# Designing a nanobody against a GrpE homolog

The target is a GrpE protein homolog from Mesangiospermae, or possibly one domain of it.

Target sequence: MLQNFAKSLLDVADNLERASSVVKESFSKIDASKDSVGAVPLLKTLLEGVEMTEKLLLEVFRKFGVEKYDPTNEQFDPHRHHAVFQIPDASKPPGTVAVVLKPGYMLYNRIIRPAEVGEQQ

Starting nanobody, numbered sequentially along the chain: QVQLVESGGGLVQAGGSLRLSCAASGRDFEDMVTGWFRQAPGKERDIVAAISTGASRTYYADSVKGRFTISRDNAKNTVYLQMNSLKPEDTAVYYCNAFYRDGDSLEKYQSWGQGTQVTVSS

Here is the predicted structure of the unmutated complex.
């Protein structure tokens, strides 16, 4: 069933995002002038490969009607979003999605995963 | 049902460090968002930091950003909060929290730990 297969692949998409973010964070901490073994170019190549793989997976998703949505700064919508916590300081209008911890996914117009968010209080 | 057990709290002098741990047990939930909240005396329980288990996304309250680091070890089903440069204002009971869904259901669940006291002396 296409919906169940797509749901199973969402974890793959999440883990690709995790891998690219971890490499980017580590890369920002490396002093390239002290890279005597050539690790910086290797990390850059690996990161590009992970990012391309993530992009290709999302393109395949779109081909089959699976759309990622990342609702930062949108009005909170209980049909599409699950609030995991409230943010008490008023950096944004109340009822706004202040941060997205897990992106949501739709199959055409059907929610297959709600976005999990921090909602501005 | 997920059970959460916090550890690592204690008394520390300002400028010091502590590492909190939250071990989850029960059913294996890949889609959990986990986090740390704190409650100082006379105040509400407020979000400190959150992390998703399958994505790299984190959130930090402004008061702790740059000083606290949340991380997760999925193999141990454990979430950590590394707290550096502690201030007396960080004194609170710290609670671990997990938000998750049950299988293919869109029903949401939330679990809390019992809390661990962190006291920062000046």
């Amino acid at each position: 069933m296409l919906q169940n297969f797509a749901k199973s692949l969402l974890d793959v998409a999440d883990n690709l995002e995790r891998a690219s973010s971890v490499v980017k964070e580590s890369f920002s901490k490396i002093d390239a002038s002290k890279d005597s073994v050539g690790a910086v170019p290797l990390l850059k190549t690996l990161l590009e490969g992970v990012e391309m793989t993530e992009k290709l997976l999302l393109e395949v998703f779109r081909k089959f009607g699976v759309e990622k949505y990342d609702p930062t700064n949108e009005q909170f919508d209980p049909h599409r979003h699950h609030a995991v916590f409230q943010i008490p300081d008023a950096s944004k209008p109340p009822g706004t999605v202040a941060v997205v911890l897990k992106p949501g996914y739709m199959l055409y117009n059907r929610i297959i995963r709600p976005a999990e968010v921090g909602e501005q209080q | 049902q997920v059970q959460l057990v916090e550890s690592g709290g204690g008394l520390v002098q300002a400028g010091g460090s502590l590492r909190l741990s939250c071990a989850a047990s029960g059913r294996d939930f890949e889609d959990m968002v986990t986090g740390w909240f704190r409650q100082a005396p006379g105040k509400e329980r407020d979000i400190v930091a959150a992390i998703s288990t399958g994505a790299s996304r984190t959130y930090y309250a402004d008061s702790v950003k740059g000083r606290f680091t949340i991380s997760r070890d999925n193999a141990k089903n454990t979430v950590y909060l590394q707290m550096n440069s502690l201030k007396p204002e960080d004194t609170a009971v710290y609670y671990c929290n997990a938000f998750y869904r049950d299988g293919d259901s869109l029903e949401k669940y939330q679990s809390w730990g019992q809390g661990t006291q962190v006291t920062v002396s000046s």

Nothing here is measured in an assay: structures and binding effects alike are model predictions.

## Trial 1: G54F+F99V

Problem: What happens with G54F in CDR2 and F99V in CDR3?

Solution: Computed binding goes down. Phe54 rests against target Asp14 and Asn15, which glycine only grazes. The smaller Val99 keeps target Val84 but loses His82 and Glu116, which may outweigh that gain and new hydrogen bonds elsewhere in CDR3.

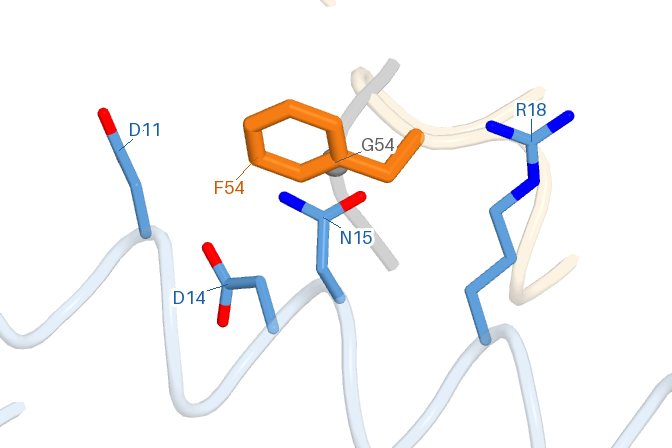
G54F, with the old residue gray, the new one orange, and target Asp14, Asn15 and Arg18 blue. These views use one predicted model apiece and draw its polar contacts as dashes; the description keeps to bonds found in a majority of the models.

## Trial 2: E30I+S56T+T58G

Problem: How does E30I in CDR1 fare with S56T+T58G in CDR2?

Solution: The variant ranks far worse than the incumbent, the best design so far. The contacts do not explain why: binder position 30 still lacks a steady partner, Thr56 meets target Arg18 as serine does, and position 58 remains peripheral.

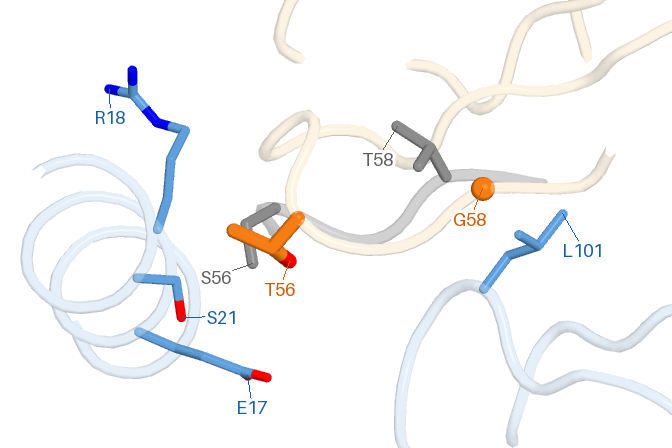
S56T+T58G near target Glu17, Arg18, Ser21 and Leu101.

## Trial 3: S52D+Y59D+F99M

Problem: What follows from S52D+Y59D in CDR2 and F99M in CDR3?

Solution: Predicted affinity decreases sharply, and the model cannot place the binder reliably. In the incumbent, Ser52 hydrogen-bonds to the backbone of target Leu101, while Tyr59 covers target Phe85, Ile87 and Val99. Charged aspartates probably suit this nonpolar surface poorly, though losing binder Phe99 may also contribute.

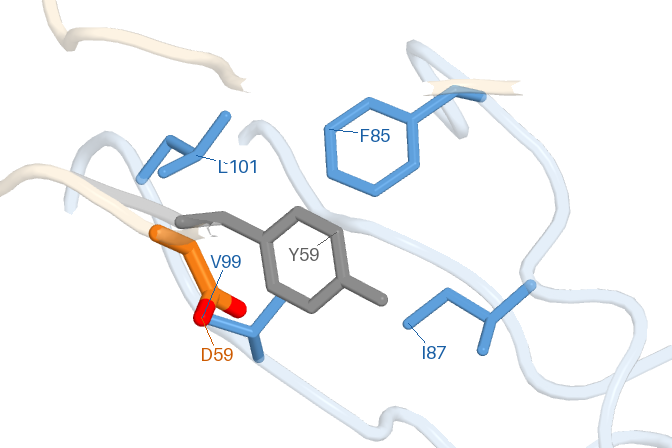
Y59D, laid onto the earlier design's pose, beside target Phe85, Ile87 and Val99.

## Trial 4: Y59L+K108N

Problem: How does the calculation treat Y59L in CDR2 with K108N in CDR3?

Solution: It strongly disfavors the pair and finds no dependable binding arrangement. The substitutions remove the ring lying on target Phe85, Ile87 and Val99 and the lysine lying on target His82. Leucine may be a poor replacement for a broad aromatic face, but the two effects cannot be separated.

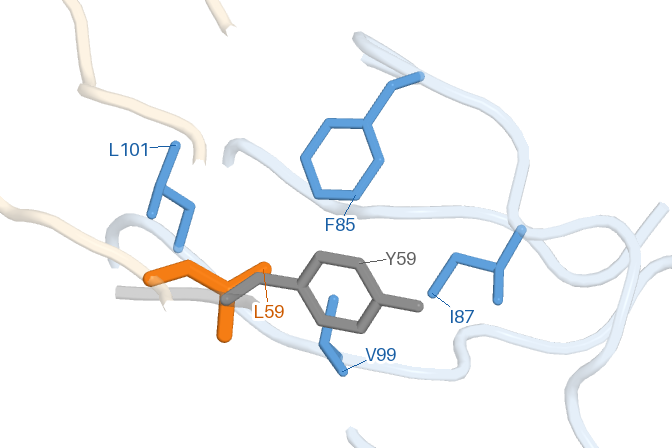
Y59L with target Phe85, Ile87, Val99 and Leu101.

## Trial 5: R101Y+D104E

Problem: What does R101Y+D104E do in CDR3?

Solution: Computed binding stays about level. Arg101 forms a salt bridge with target Glu116; Tyr101 gives that up, keeps target Pro114 and adds His82, plausibly an even trade. Glu104 loses the aspartate's faint contact with target Lys7. The starting design remains the incumbent.

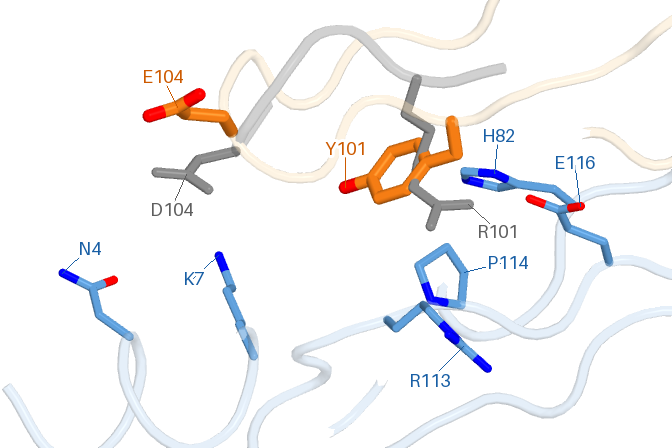
R101Y+D104E among target Lys7, His82, Pro114 and Glu116.

## Trial 6: R57Y+L106F

Problem: Where does a design with R57Y in CDR2 and L106F in CDR3 rank?

Solution: It roughly ties with the incumbent and is not kept. Arg57's salt bridges to target Glu17 and Asp70 disappear, as does its possible repulsion with target Lys68. Tyr57 instead hydrogen-bonds to target Asp14 and Glu17, while Phe106 loses target Pro114. The binder shifts, and its Thr53 gains hydrogen bonds to target Lys102 and Glu116, so gains may offset losses.

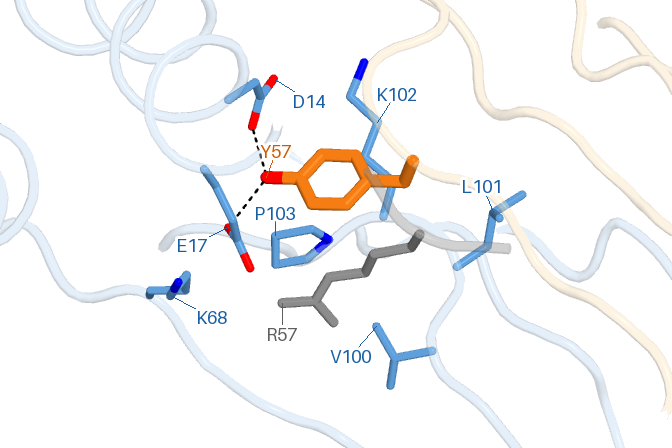
R57Y with target Asp14, Glu17, Lys68 and Val100 through Pro103.

## Trial 7: G54T+L106D

Problem: What is the effect of G54T in CDR2 with L106D in CDR3?

Solution: The variant is less likely to bind, by the model. Thr54 adds contacts with target Asp14 and Arg18, including a hydrogen bond from its backbone to the arginine. Asp106, however, gives up leucine's nonpolar contact with target Pro114. Either the new charge or the loss of glycine's flexibility could be responsible.

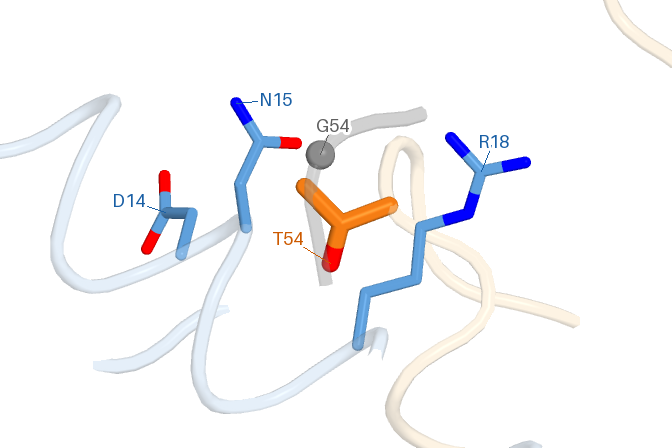
G54T beside target Asp14, Asn15 and Arg18.

## Trial 8: F99H+R101E

Problem: How does the prediction respond to F99H+R101E in CDR3?

Solution: Predicted affinity decreases. His99 hydrogen-bonds to the backbone of target Val84 but loses His82 and Glu116. Glu101 only brushes target Pro114 and replaces the salt-bridge partner of target Glu116 with another acid, probably a poor match.

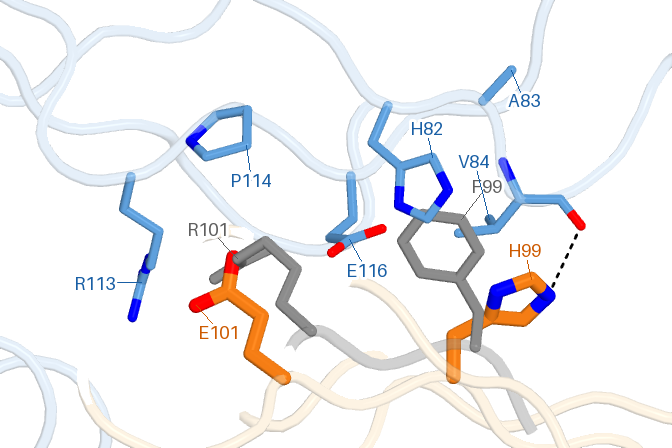
F99H+R101E near target His82, Val84, Pro114 and Glu116.

## Trial 9: A55G+R101Y+L106G

Problem: What comes of A55G in CDR2 with R101Y+L106G in CDR3?

Solution: The ranking is essentially unchanged, and the incumbent stays. Tyr101 again lies against target His82 and Pro114, while neither glycine makes a lasting contact. Binder Leu106's contact with that proline seems dispensable, at least when Tyr101 is present.

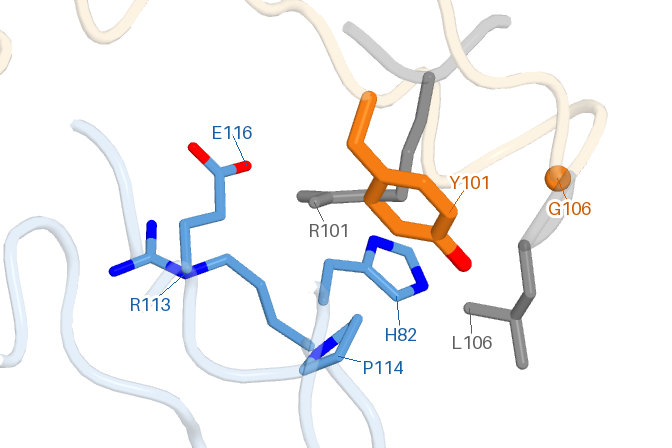
R101Y+L106G with target His82, Arg113, Pro114 and Glu116.

## Trial 10: D31Y+F99Y

Problem: How do two tyrosines fare, D31Y in CDR1 and F99Y in CDR3?

Solution: Together they rank worse. Tyr31 removes a negative charge near target Asp11 but makes little contact itself. Tyr99 retains target Val84 and Glu116 while losing His82, a possible cost that this pair does not isolate.

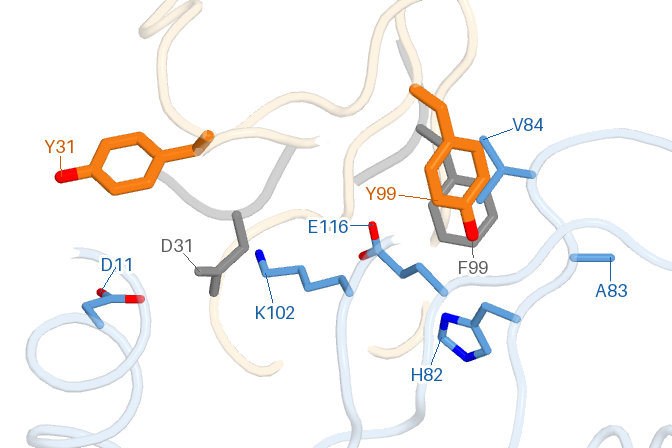
D31Y+F99Y among target Asp11, His82, Val84, Lys102 and Glu116.

## Trial 11: G54K+S56T

Problem: What does the model make of G54K+S56T in CDR2?

Solution: Computed binding goes down. Lys54 touches target Arg18 and hydrogen-bonds to it through its own backbone, while Thr56 adds target Glu17. These gains leave the result unexplained, although every variant replacing binder Gly54 so far ranks worse, hinting that the loop prefers glycine.

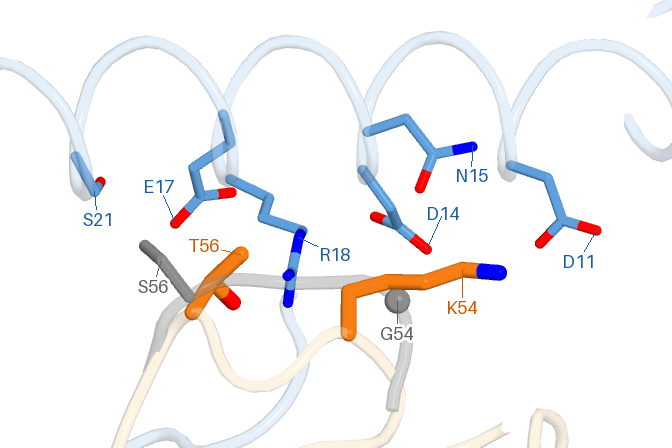
G54K+S56T beside target Asp14, Glu17, Arg18 and Ser21.

## Trial 12: S52R+D104T

Problem: How does S52R in CDR2 with D104T in CDR3 compare with the incumbent?

Solution: It is disfavored by the calculation. Arg52 forms salt bridges with target Asp14 and Glu17 but loses serine's hydrogen bond to the backbone of target Leu101. Thr104 has no stable partner. The new ion pairs may not repay the cost of fitting a long, charged side chain here.

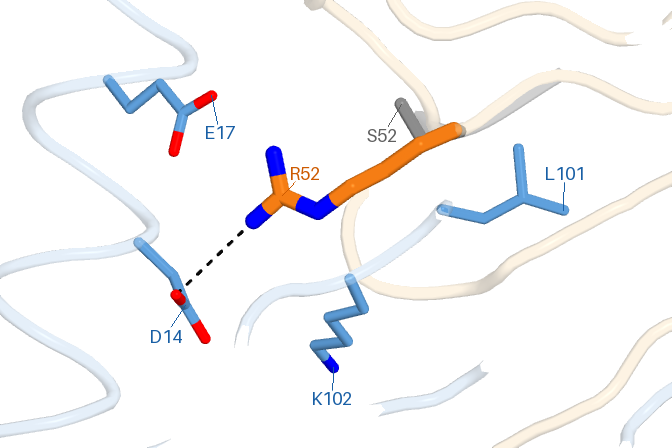
S52R, with the old binder laid onto the new pose, near target Asp14, Glu17, Leu101 and Lys102.

## Trial 13: Y59F+F99I+K108R

Problem: What results from Y59F in CDR2 with F99I+K108R in CDR3?

Solution: The design ranks worse. Phe59 preserves the contacts with target Phe85, Ile87 and Val99, so the cost more plausibly lies in CDR3. There, Ile99 reaches only target Val84, and Arg108 trades contact with target His82 for a hydrogen bond to the backbone of target Ala83.

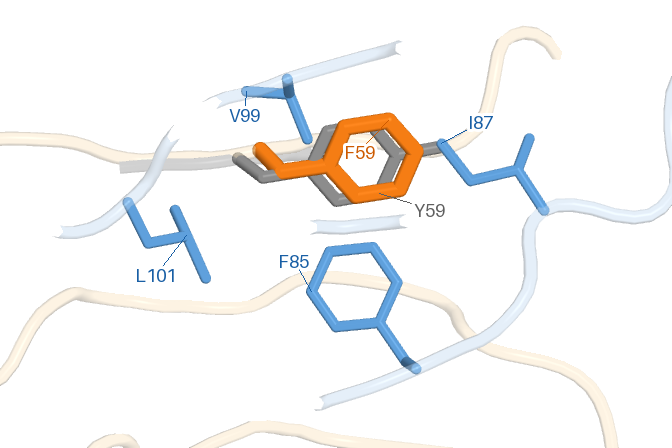
Y59F with target Phe85, Ile87, Val99 and Leu101.

## Trial 14: R101Y+G103L

Problem: What happens when CDR3 carries R101Y+G103L?

Solution: Predicted affinity increases, and this design becomes the incumbent. Tyr101 again meets target His82 and Pro114. Where Gly103 has no steady partner, Leu103 lies against target Lys7 and Arg113, and its backbone hydrogen-bonds to that lysine. Since both earlier variants with R101Y rank about level, Leu103 is the likelier contributor, perhaps by using the hydrocarbon stems of those basic residues, but it is never tested alone.

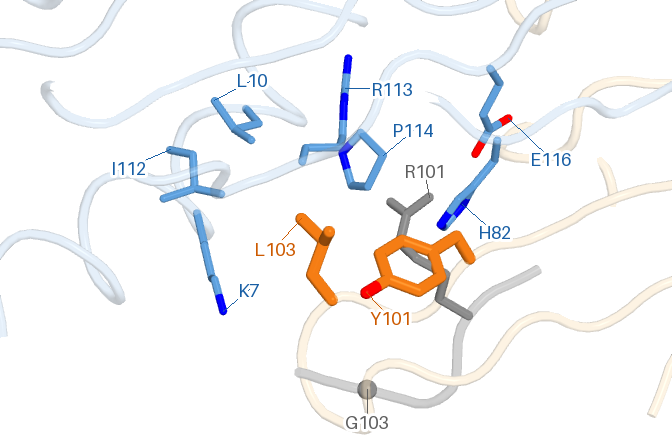
R101Y+G103L among target Lys7, His82, Arg113 and Pro114.

## Trial 15: V33I+S56V+F99Y

Problem: With R101Y+G103L carried forward, how does V33I+S56V+F99Y fare, one substitution in each CDR?

Solution: Computed binding goes up, and all three are kept. Ile33 adds target Val84 to the incumbent valine's contacts with target Leu101 and Glu116. Val56 settles against target Glu17, Arg18 and Ser21, on a helix that the incumbent's serine only skims, while binder Leu103 stops resting on target Lys7. Tyr99 again loses target His82; this may be tolerable because Tyr101 now covers it, or the other substitutions may compensate.

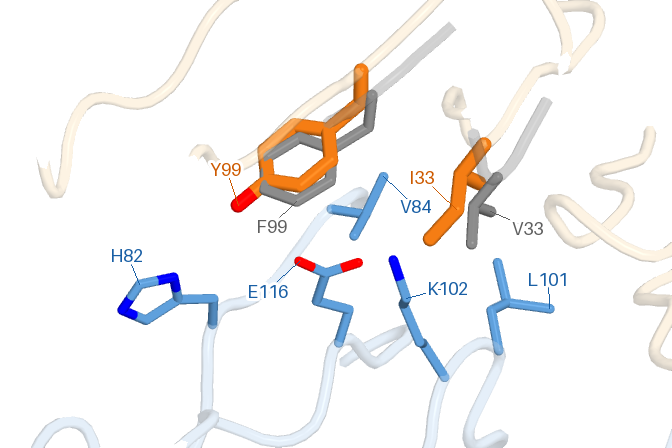
V33I+F99Y near target His82, Val84, Leu101 and Glu116.

## The design carrying V33I+S56V+F99Y+R101Y+G103L

The best design overall comes from trial 15. It ranks better than the start, and its interface is predicted with confidence.

Final sequence: QVQLVESGGGLVQAGGSLRLSCAASGRDFEDMITGWFRQAPGKERDIVAAISTGAVRTYYADSVKGRFTISRDNAKNTVYLQMNSLKPEDTAVYYCNAYYYDLDSLEKYQSWGQGTQVTVSS

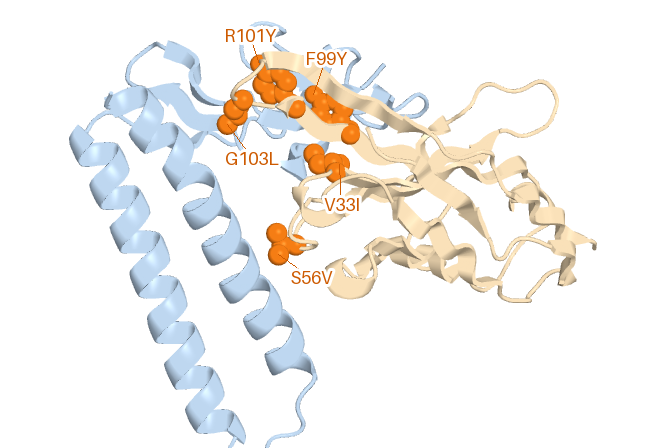
The whole final complex, with the target pale blue, the binder pale orange and side chains that differ from the start as orange spheres.

## What this target wants from a binder

The predictions favor nonpolar cover for the target's strands. Framework residues Phe37, Ile47 and CDR2 residues Ala50 and Tyr59 gather around target Phe85, and binder Ile33 spans target Val84 and Leu101. An aromatic ring seems best at binder position 59: phenylalanine preserves its contacts, whereas variants carrying aspartate or leucine cannot be placed reliably.

Elsewhere in CDR2, the calculation favors designs with small residues at 52 and 54, valine at 56, and a side chain at 57 that can pair with target Glu17, such as arginine. In CDR3, it favors aromatics at 99 and 101, covering target His82, Val84, Pro114 and Glu116, together with leucine at 103 against target Arg113 and lysine at 108 against target His82.

The predictions discourage acids at binder positions 52, 59, 101 and 106, smaller side chains at 99, and replacement of Gly54. Extra hydrogen bonds or salt bridges do not guarantee a better rank. Because every trial combines substitutions, each preference for a single position remains an inference.